# Designing a minibinder against a loop-rich face of NrdI

A phenylalanine on a loop of the bacterial protein NrdI is the landmark of this site. It shares the surface with a tryptophan, a lysine and several threonines and asparagines, also on loops.

NrdI target sequence: MFVYYDSKTGNVQRFIDKLKKEKPEWNFIKITDNMEISEKGHLVTFTTNFGETPGTTEKFLENENNRKYIESVCSSGNMNWGTLFGKAADNIEEKYGIPVLMKFELSGTHVQVEYFINSIENK

Starting binder, 69 residues: QPPLRPMTEEVGKELMAIPEFRTVMFPKLRAFSADQDDSDEKLAAMKAEFRAFVKKHGMNVDVASFFQN

In silico complex, binder last:
Amino acid sequence: MFVYYDSKTGNVQRFIDKLKKEKPEWNFIKITDNMEISEKGHLVTFTTNFGETPGTTEKFLENENNRKYIESVCSSGNMNWGTLFGKAADNIEEKYGIPVLMKFELSGTHVQVEYFINSIENK
Amino acid sequence: QPPLRPMTEEVGKELMAIPEFRTVMFPKLRAFSADQDDSDEKLAAMKAEFRAFVKKHGMNVDVASFFQN
Repeated sequence: MFVYYDSKTGNVQRFIDKLKKEKPEWNFIKITDNMEISEKGHLVTFTTNFGETPGTTEKFLENENNRKYIESVCSSGNMNWGTLFGKAADNIEEKYGIPVLMKFELSGTHVQVEYFINSIENK
Repeated sequence: QPPLRPMTEEVGKELMAIPEFRTVMFPKLRAFSADQDDSDEKLAAMKAEFRAFVKKHGMNVDVASFFQN
């Protein structure tokens, strides 16, 4: 299983660290602007700048050779944002047709970590 | 002293109505969020600049939650 992620101030990284404890056999790869991937997987990003997709995530997905391997997208968010909660994932789905798997608040709860695992391990 | 307003969608709309926010502050925030160099000094400097901006415009806002991502 491959999980690609973008993190700036640590919420996504802490969610990923919880996943690593549960699934040490999975591959967790922090994305970069110029990265090229060759394995199918899932993307975990965050919402920034009042509902925007992060710049690194945008550049990563603008490369068709990357985005064709991305089966779903998740976003961290903050409930204070109201309608903008996890909007980066919605933006990606709207732009590229990649389905939204989930949105989680801040670094995610244990229940949200288990939901992520169960959702992508189930057919 | 009144408690600071949390950074919310409503506060975001108020900021976007300020020309100096759209042309000066917001481009800096976008550049910060896109920067892959994750230094504590850069984060602290950006927080301080954003706090100064909201204070300059008479807004009683806690900017810290803008950076919880």

All structures here were computed rather than measured, as was every verdict on whether a substitution helped, hurt or preserved binding. Each mutant was made from the best design so far and compared with it.

## The aromatic patch around target Phe50 and Trp81

What p.Met7Glu + p.Phe32Ile + p.Phe67Arg produced was weaker predicted binding. Binder Met7 had rested against target Phe50 and Trp81, while Phe32 and Phe67 made backbone hydrogen bonds to target Lys8 and Thr9. The mutant could not be placed reliably. A carboxylate probably suited the aromatic patch poorly, but any of the three could have been responsible.

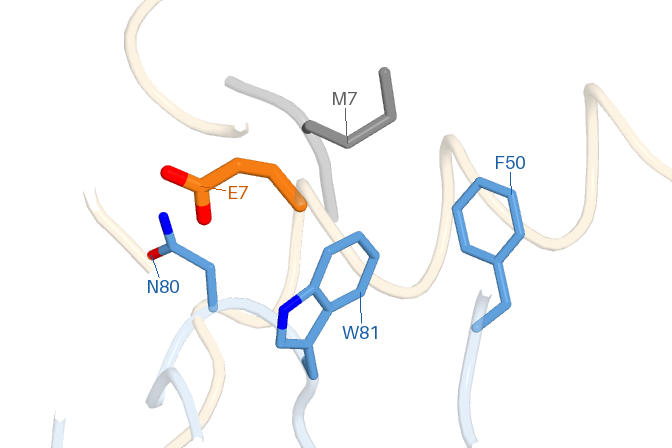
p.Met7Glu overlaid on the earlier pose near target Phe50, Asn80 and Trp81, with the old side chain gray, the new one orange and target residues blue. Each close-up shows one of several predicted models, with close polar atoms joined by dashes; a bond that most other predictions lack is treated as absent in the text.

The mutant p.Pro6His + p.Thr8Tyr + p.Glu9Leu + p.Gly12Trp was probably a worse binder, by prediction. Binder Glu9 had hydrogen-bonded to target Thr83 and lain against Trp81 and Leu84. The other three positions, close to target Asn80 or Phe50, all gained bulk. Crowding might explain why no convincing pose emerged.

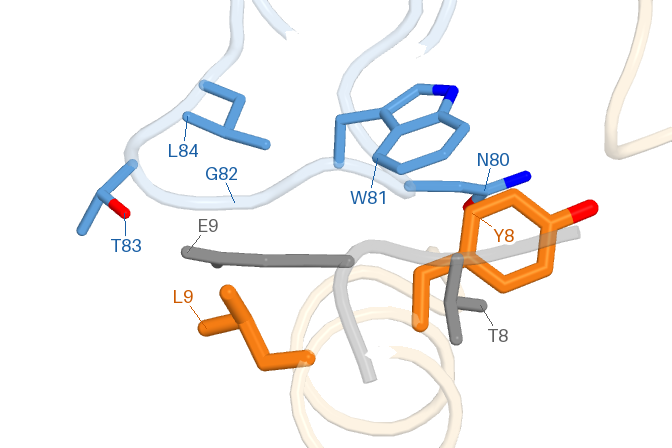
p.Glu9Leu and p.Thr8Tyr beside target Asn80, Trp81, Thr83 and Leu84.

In the binder's second helix, p.Phe26Leu strengthened predicted binding and was kept. The phenylalanine had touched target Asn49 and Phe50, whereas leucine touched only Asn49. Binder Ser33 lost its hydrogen bond to Asn49, but Ala34 gained contact with target Gly55 and a backbone hydrogen bond to Thr56. The smaller side chain may have let the helix settle differently.

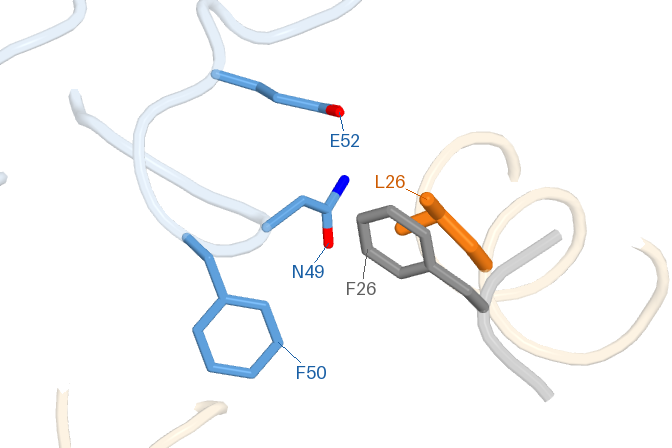
p.Phe26Leu beside target Asn49, Phe50 and Glu52.

With p.Glu9Asn + p.Phe21Tyr + p.Ala34Ser + p.Phe66Leu, binding dropped sharply in the model, and no dependable pose remained. Binder Phe21 and Phe66 had both leaned on target Phe50, Glu9 had reached Thr83, and Ala34 had sat against Gly55. With several contacts altered together, blame could not be assigned.

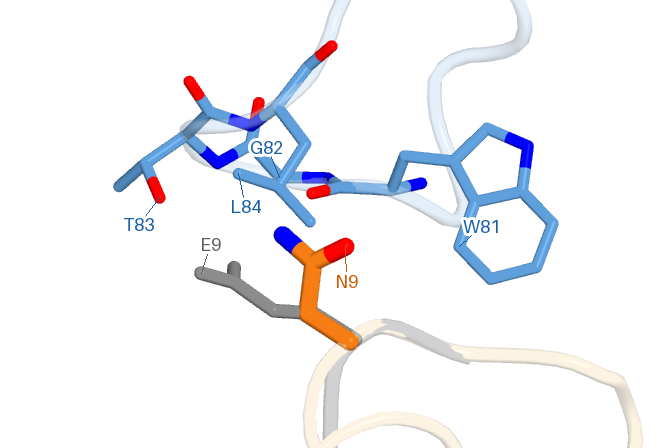
p.Glu9Asn overlaid on the earlier pose near target Trp81, Thr83 and Leu84.

## The binder's tail and the target loop around Thr9

According to the prediction, p.Glu9Gln + p.Phe21Pro + p.Leu29Tyr + p.Asn69Asp made the binder far worse at holding NrdI. Binder Asn69 had hydrogen-bonded through its backbone to target Thr9, Gly10 and Asn11, and Leu29 had grazed Asn49. The mutant's placement was uncertain. Proline in the second helix and extra charge on the tail were both plausible liabilities.

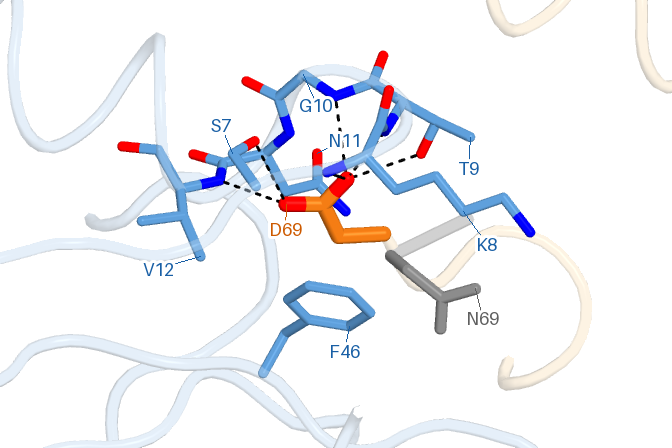
p.Asn69Asp beside the target loop from Ser7 to Val12, and Phe46.

The result of p.Gln68Ser was weaker predicted binding. Binder Gln68 had made a backbone hydrogen bond to target Asn11, but serine only brushed Thr9 and Asn11. The backbone bonds from binder Asn69 to Asn11 and from Ala34 to Thr56 also disappeared. A longer side chain may have helped hold the tail in position.

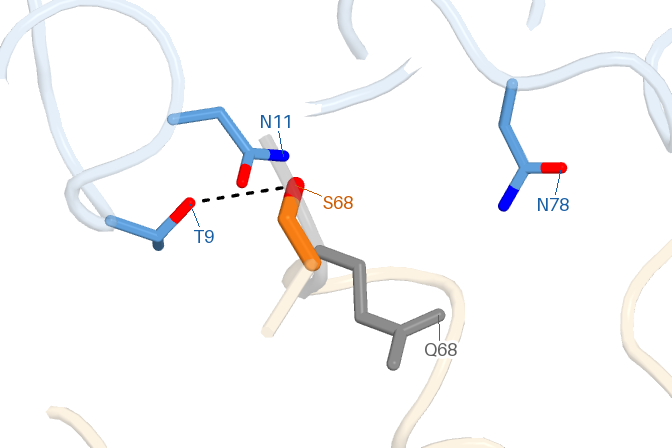
p.Gln68Ser beside target Thr9, Asn11 and Asn78.

## From target Asn49 to Thr83

The model marked p.Leu29Met as a probable loss of affinity and gave it no trustworthy pose. Binder Leu29 had scarcely reached target Asn49, so the contacts did not explain this.

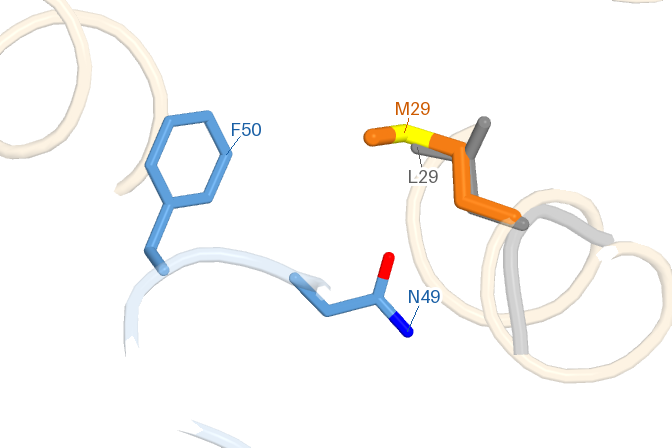
p.Leu29Met beside target Asn49 and Phe50.

In the first helix, p.Glu9Arg weakened predicted binding. Glutamate had offered hydrogen-bond acceptors to target Thr83 while lying against Trp81 and Leu84. Arginine is longer, positive and a donor, and perhaps fitted that spot badly, though the pose was too uncertain to tell.

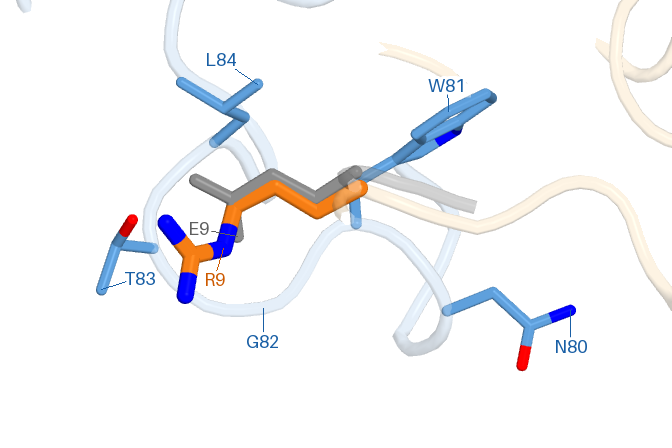
p.Glu9Arg beside target Asn80, Trp81, Thr83 and Leu84.

On trying p.Ser33Asp, binding rose in the model, and this became the best design so far. Binder Ser33 had been hydrogen-bonding to target Thr48 alone. Aspartate bonded to both Thr48 and Asn49 and fitted against Thr48, probably because its two oxygens could serve neighboring donors.

Binder Met7 and Ser65 also gained backbone hydrogen bonds to target Trp81 and Asn78. In exchange, Met7, Phe21 and Ala34 lost their packing against target Trp81, Phe50 and Gly55, respectively.

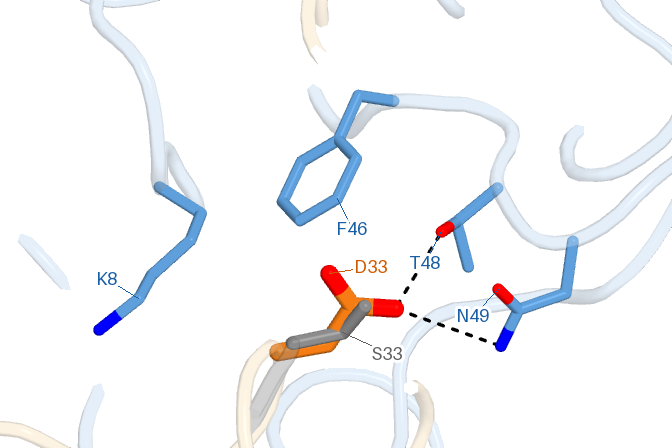
p.Ser33Asp beside target Lys8, Phe46, Thr48 and Asn49.

## The rims near target Gly55 and Leu106

The prediction for p.Ala34Val was a much poorer grip, with no reliable pose. Binder Ala34 had by then only skimmed target Thr56, so there was little contact to lose. Valine branches close to the backbone and is less comfortable in a helix, which may have disturbed this end of helix 2.

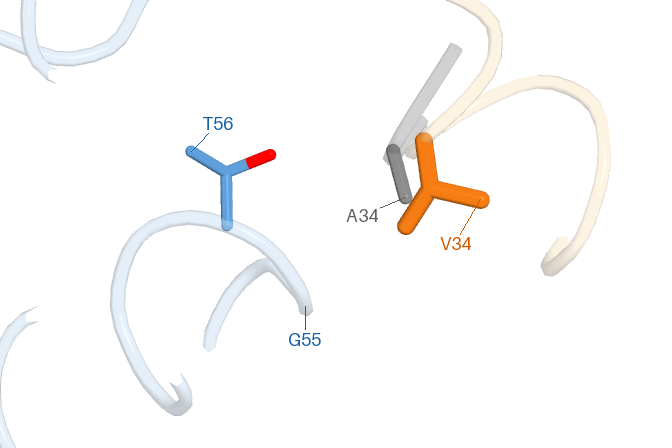
p.Ala34Val beside target Gly55 and Thr56.

What p.Phe21Tyr + p.Ala34Arg + p.Gln68Leu gave was tighter predicted binding, and all three were carried forward. Binder Arg34 formed a salt bridge with the target's Asp33 and lay against Gly55. Tyr21, like the phenylalanine before it, only grazed target Phe50, and Leu68 touched the area around Leu106 as lightly as glutamine had.

Binder Phe67 gained packing against target Thr9, while Glu9 lost its contact with Trp81 and its bond to the Thr83 backbone. The salt bridge was an attractive explanation, but no mutant isolated it.

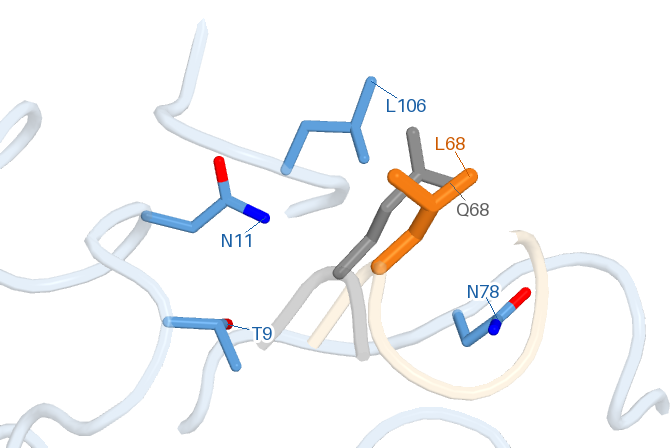
p.Gln68Leu beside target Thr9, Asn11, Asn78 and Leu106.

## Target Leu84 and the charged edge at Lys8

The combination p.Glu9Thr + p.Phe32Tyr + p.Arg34Trp + p.Asp38Tyr came out as probably a far worse binder, lacking a credible pose. It removed the charges that had paired binder Arg34 with target Asp33, and binder Asp38 with target Lys8 and Lys30. It also altered the residues touching target Thr83 and Lys8. The lost salt bridges were likely contributors.

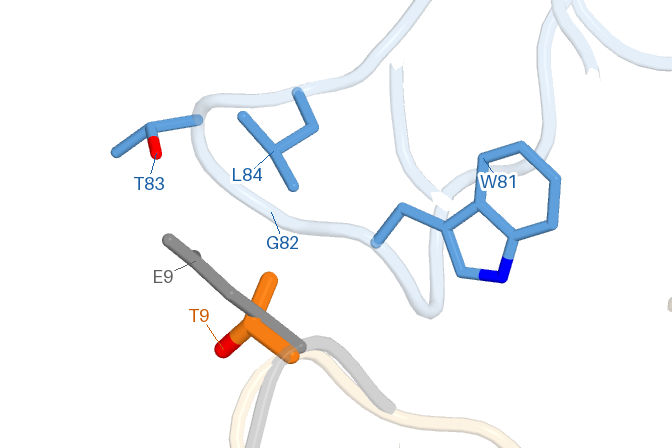
p.Glu9Thr overlaid on the earlier pose near target Trp81, Thr83 and Leu84.

On its own, p.Glu9Leu weakened predicted binding. Leucine gave up the hydrogen bond to target Thr83, kept Leu84, and added contact with Trp81 and a backbone bond to Asn80. At the tail, binder Asn69 gained a bond to target Asn11 but lost one to the Thr47 backbone, and Phe67 lost its packing against Thr9. The new contacts apparently did not cover the losses.

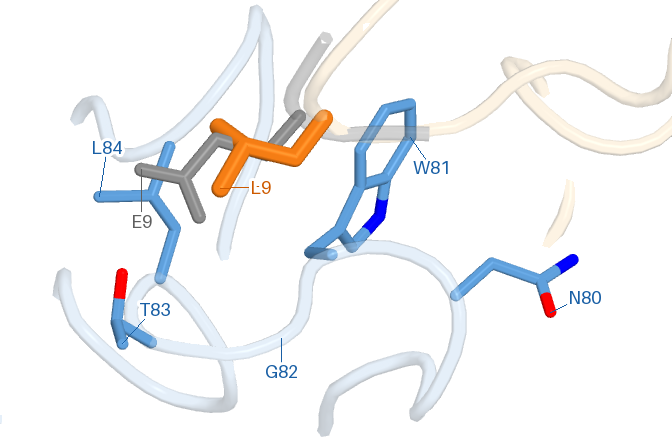
p.Glu9Leu beside target Asn80, Trp81, Thr83 and Leu84.

With p.Glu9Leu + p.Ala45Lys + p.Ala64Asp, modelled binding dropped. Binder Leu9 again lay against target Trp81 and Leu84 without bonding to Thr83, and Asn69 again lost Thr47. Binder positions 45 and 64 made no consistent contact with NrdI before or after.

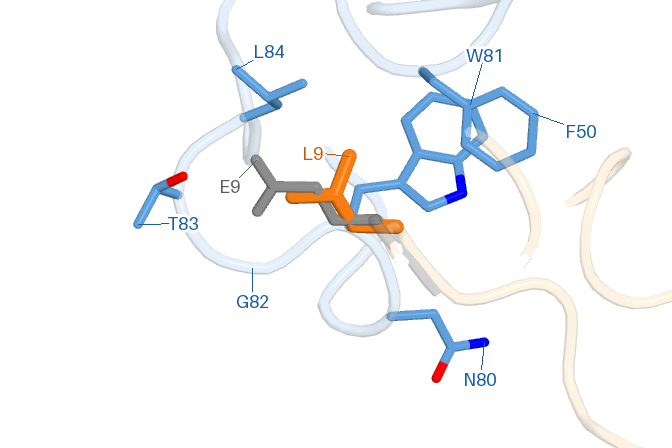
p.Glu9Leu beside target Phe50, Trp81, Thr83 and Leu84.

According to the prediction, p.Asp38Pro left the binder far less able to hold the target, and no clear pose was found. Binder Asp38 had bridged target Lys8 and Lys30. Proline removed that charge and constrained the loop, and either effect could have mattered.

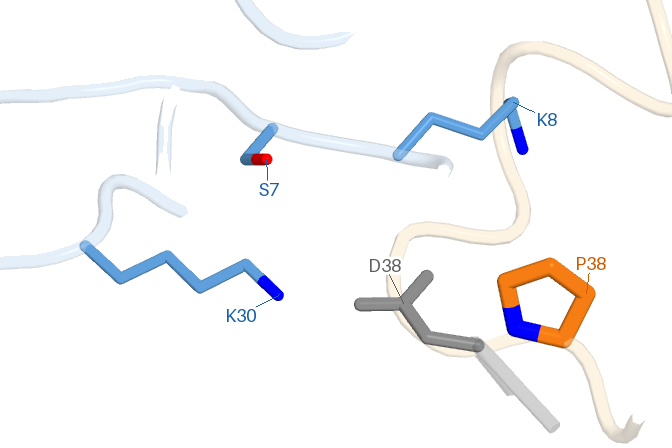
p.Asp38Pro beside target Ser7, Lys8 and Lys30.

The effect of p.Glu9Leu + p.Gln36His + p.Asp40Glu + p.Ala64Asp was tighter predicted binding, so all four entered the best design so far. Binder Leu9 lacked the Thr83 bond but now reached target Phe50 as well as Trp81 and Leu84. His36 rested against target Thr32, which glutamine had only brushed, and Leu68 settled against target Leu106. Binder positions 40 and 64 still had no consistent target contact.

Leu9 had fared worse alone and in another combination with Asp64, so the gain probably depended on His36, Glu40 or the set as a whole. This time binder Asn69 also kept its bond to target Thr47.

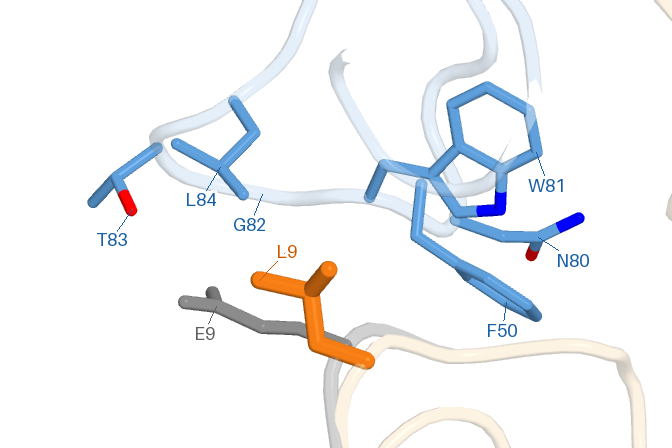
p.Glu9Leu beside target Phe50, Asn80, Trp81 and Leu84.

## Target Asn78, Thr32 and the surrounding loops

By prediction, p.Ser65Ala was probably a neutral change, and it was not adopted. Binder residue 65 bonded to target Asn78 through its backbone, which alanine did equally well. The bond from binder Asn69 to Thr47 was lost at no evident cost, so that bond alone seemed unlikely to decide an outcome.

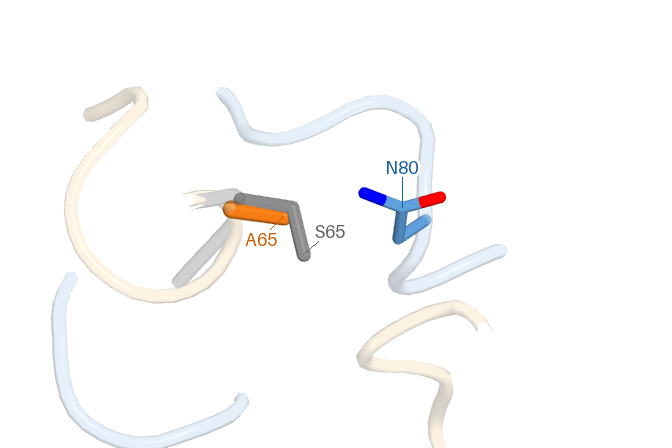
p.Ser65Ala beside target Asn80.

Together, p.Arg34His + p.His36Ser + p.Phe67Ser greatly weakened predicted binding and left the pose unresolved. Binder Arg34 had paired with target Asp33, His36 had rested against Thr32, and Phe67 had packed against and bonded to Thr9. All three replacements were shorter and probably had less reach, but their effects could not be separated.

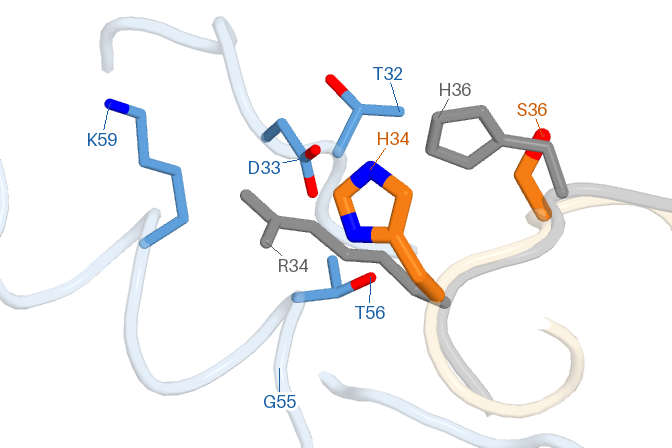
p.Arg34His and p.His36Ser overlaid on the earlier pose near target Thr32, Asp33, Gly55, Thr56 and Lys59.

On trying p.Leu15Ala + p.Tyr21Phe + p.Phe66Ala + p.Leu68Ile, binding fell steeply in the model, with no secure placement. Binder Leu15 had touched target Phe50, Tyr21 had grazed it, Phe66 had spanned Asn49, Phe50 and Trp81, and Leu68 had met Leu106. The two alanines removed much of the nonpolar surface facing the aromatic patch, a plausible though unisolated cause.

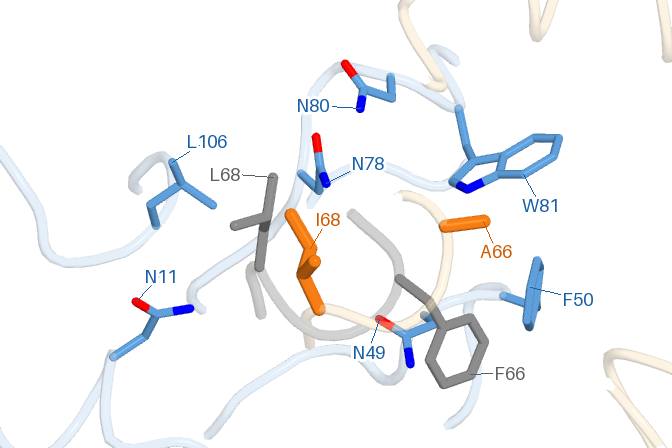
p.Leu68Ile and p.Phe66Ala beside target Asn49, Phe50, Trp81 and Leu106.

## What NrdI wants from a binder

The best design overall carried p.Glu9Leu + p.Phe21Tyr + p.Phe26Leu + p.Ser33Asp + p.Ala34Arg + p.Gln36His + p.Asp40Glu + p.Ala64Asp + p.Gln68Leu. It was predicted to bind far better than the starting design, with a confidently modelled interface.

Final binder sequence: QPPLRPMTLEVGKELMAIPEYRTVMLPKLRAFDRDHDDSEEKLAAMKAEFRAFVKKHGMNVDVDSFFLN

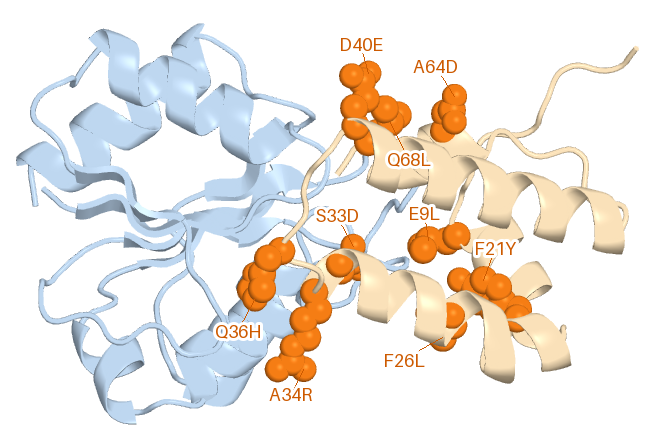
The final complex, with the target pale blue, the binder pale orange and side chains that differ from the start as orange spheres.

The predictions favored nonpolar cover for target Phe50 and Trp81, supplied by binder Met7, Leu9, Leu15 and Phe66, although Leu9 was favored only in one combination. Two substitutions were favored on their own: leucine over phenylalanine at binder position 26, beside target Asn49, and aspartate at position 33, bonding to Thr48 and Asn49.

Around that center, the favored design matched charges, pairing binder Asp38 with target Lys8 and Lys30, Arg30 with target Glu52, and Arg34 with target Asp33. Binder His36 and Leu68 added packing against target Thr32 and Leu106. Backbone hydrogen bonds tied binder residues 32, 35 and 37 to target Lys8, and residues 67 and 69 to Thr9.

The predictions argued against arginine at binder position 9, methionine at 29, valine at 34, proline at 38 and serine at 68. Less specifically, they disfavored combinations that stripped side chains from the aromatic patch or removed the salt bridges.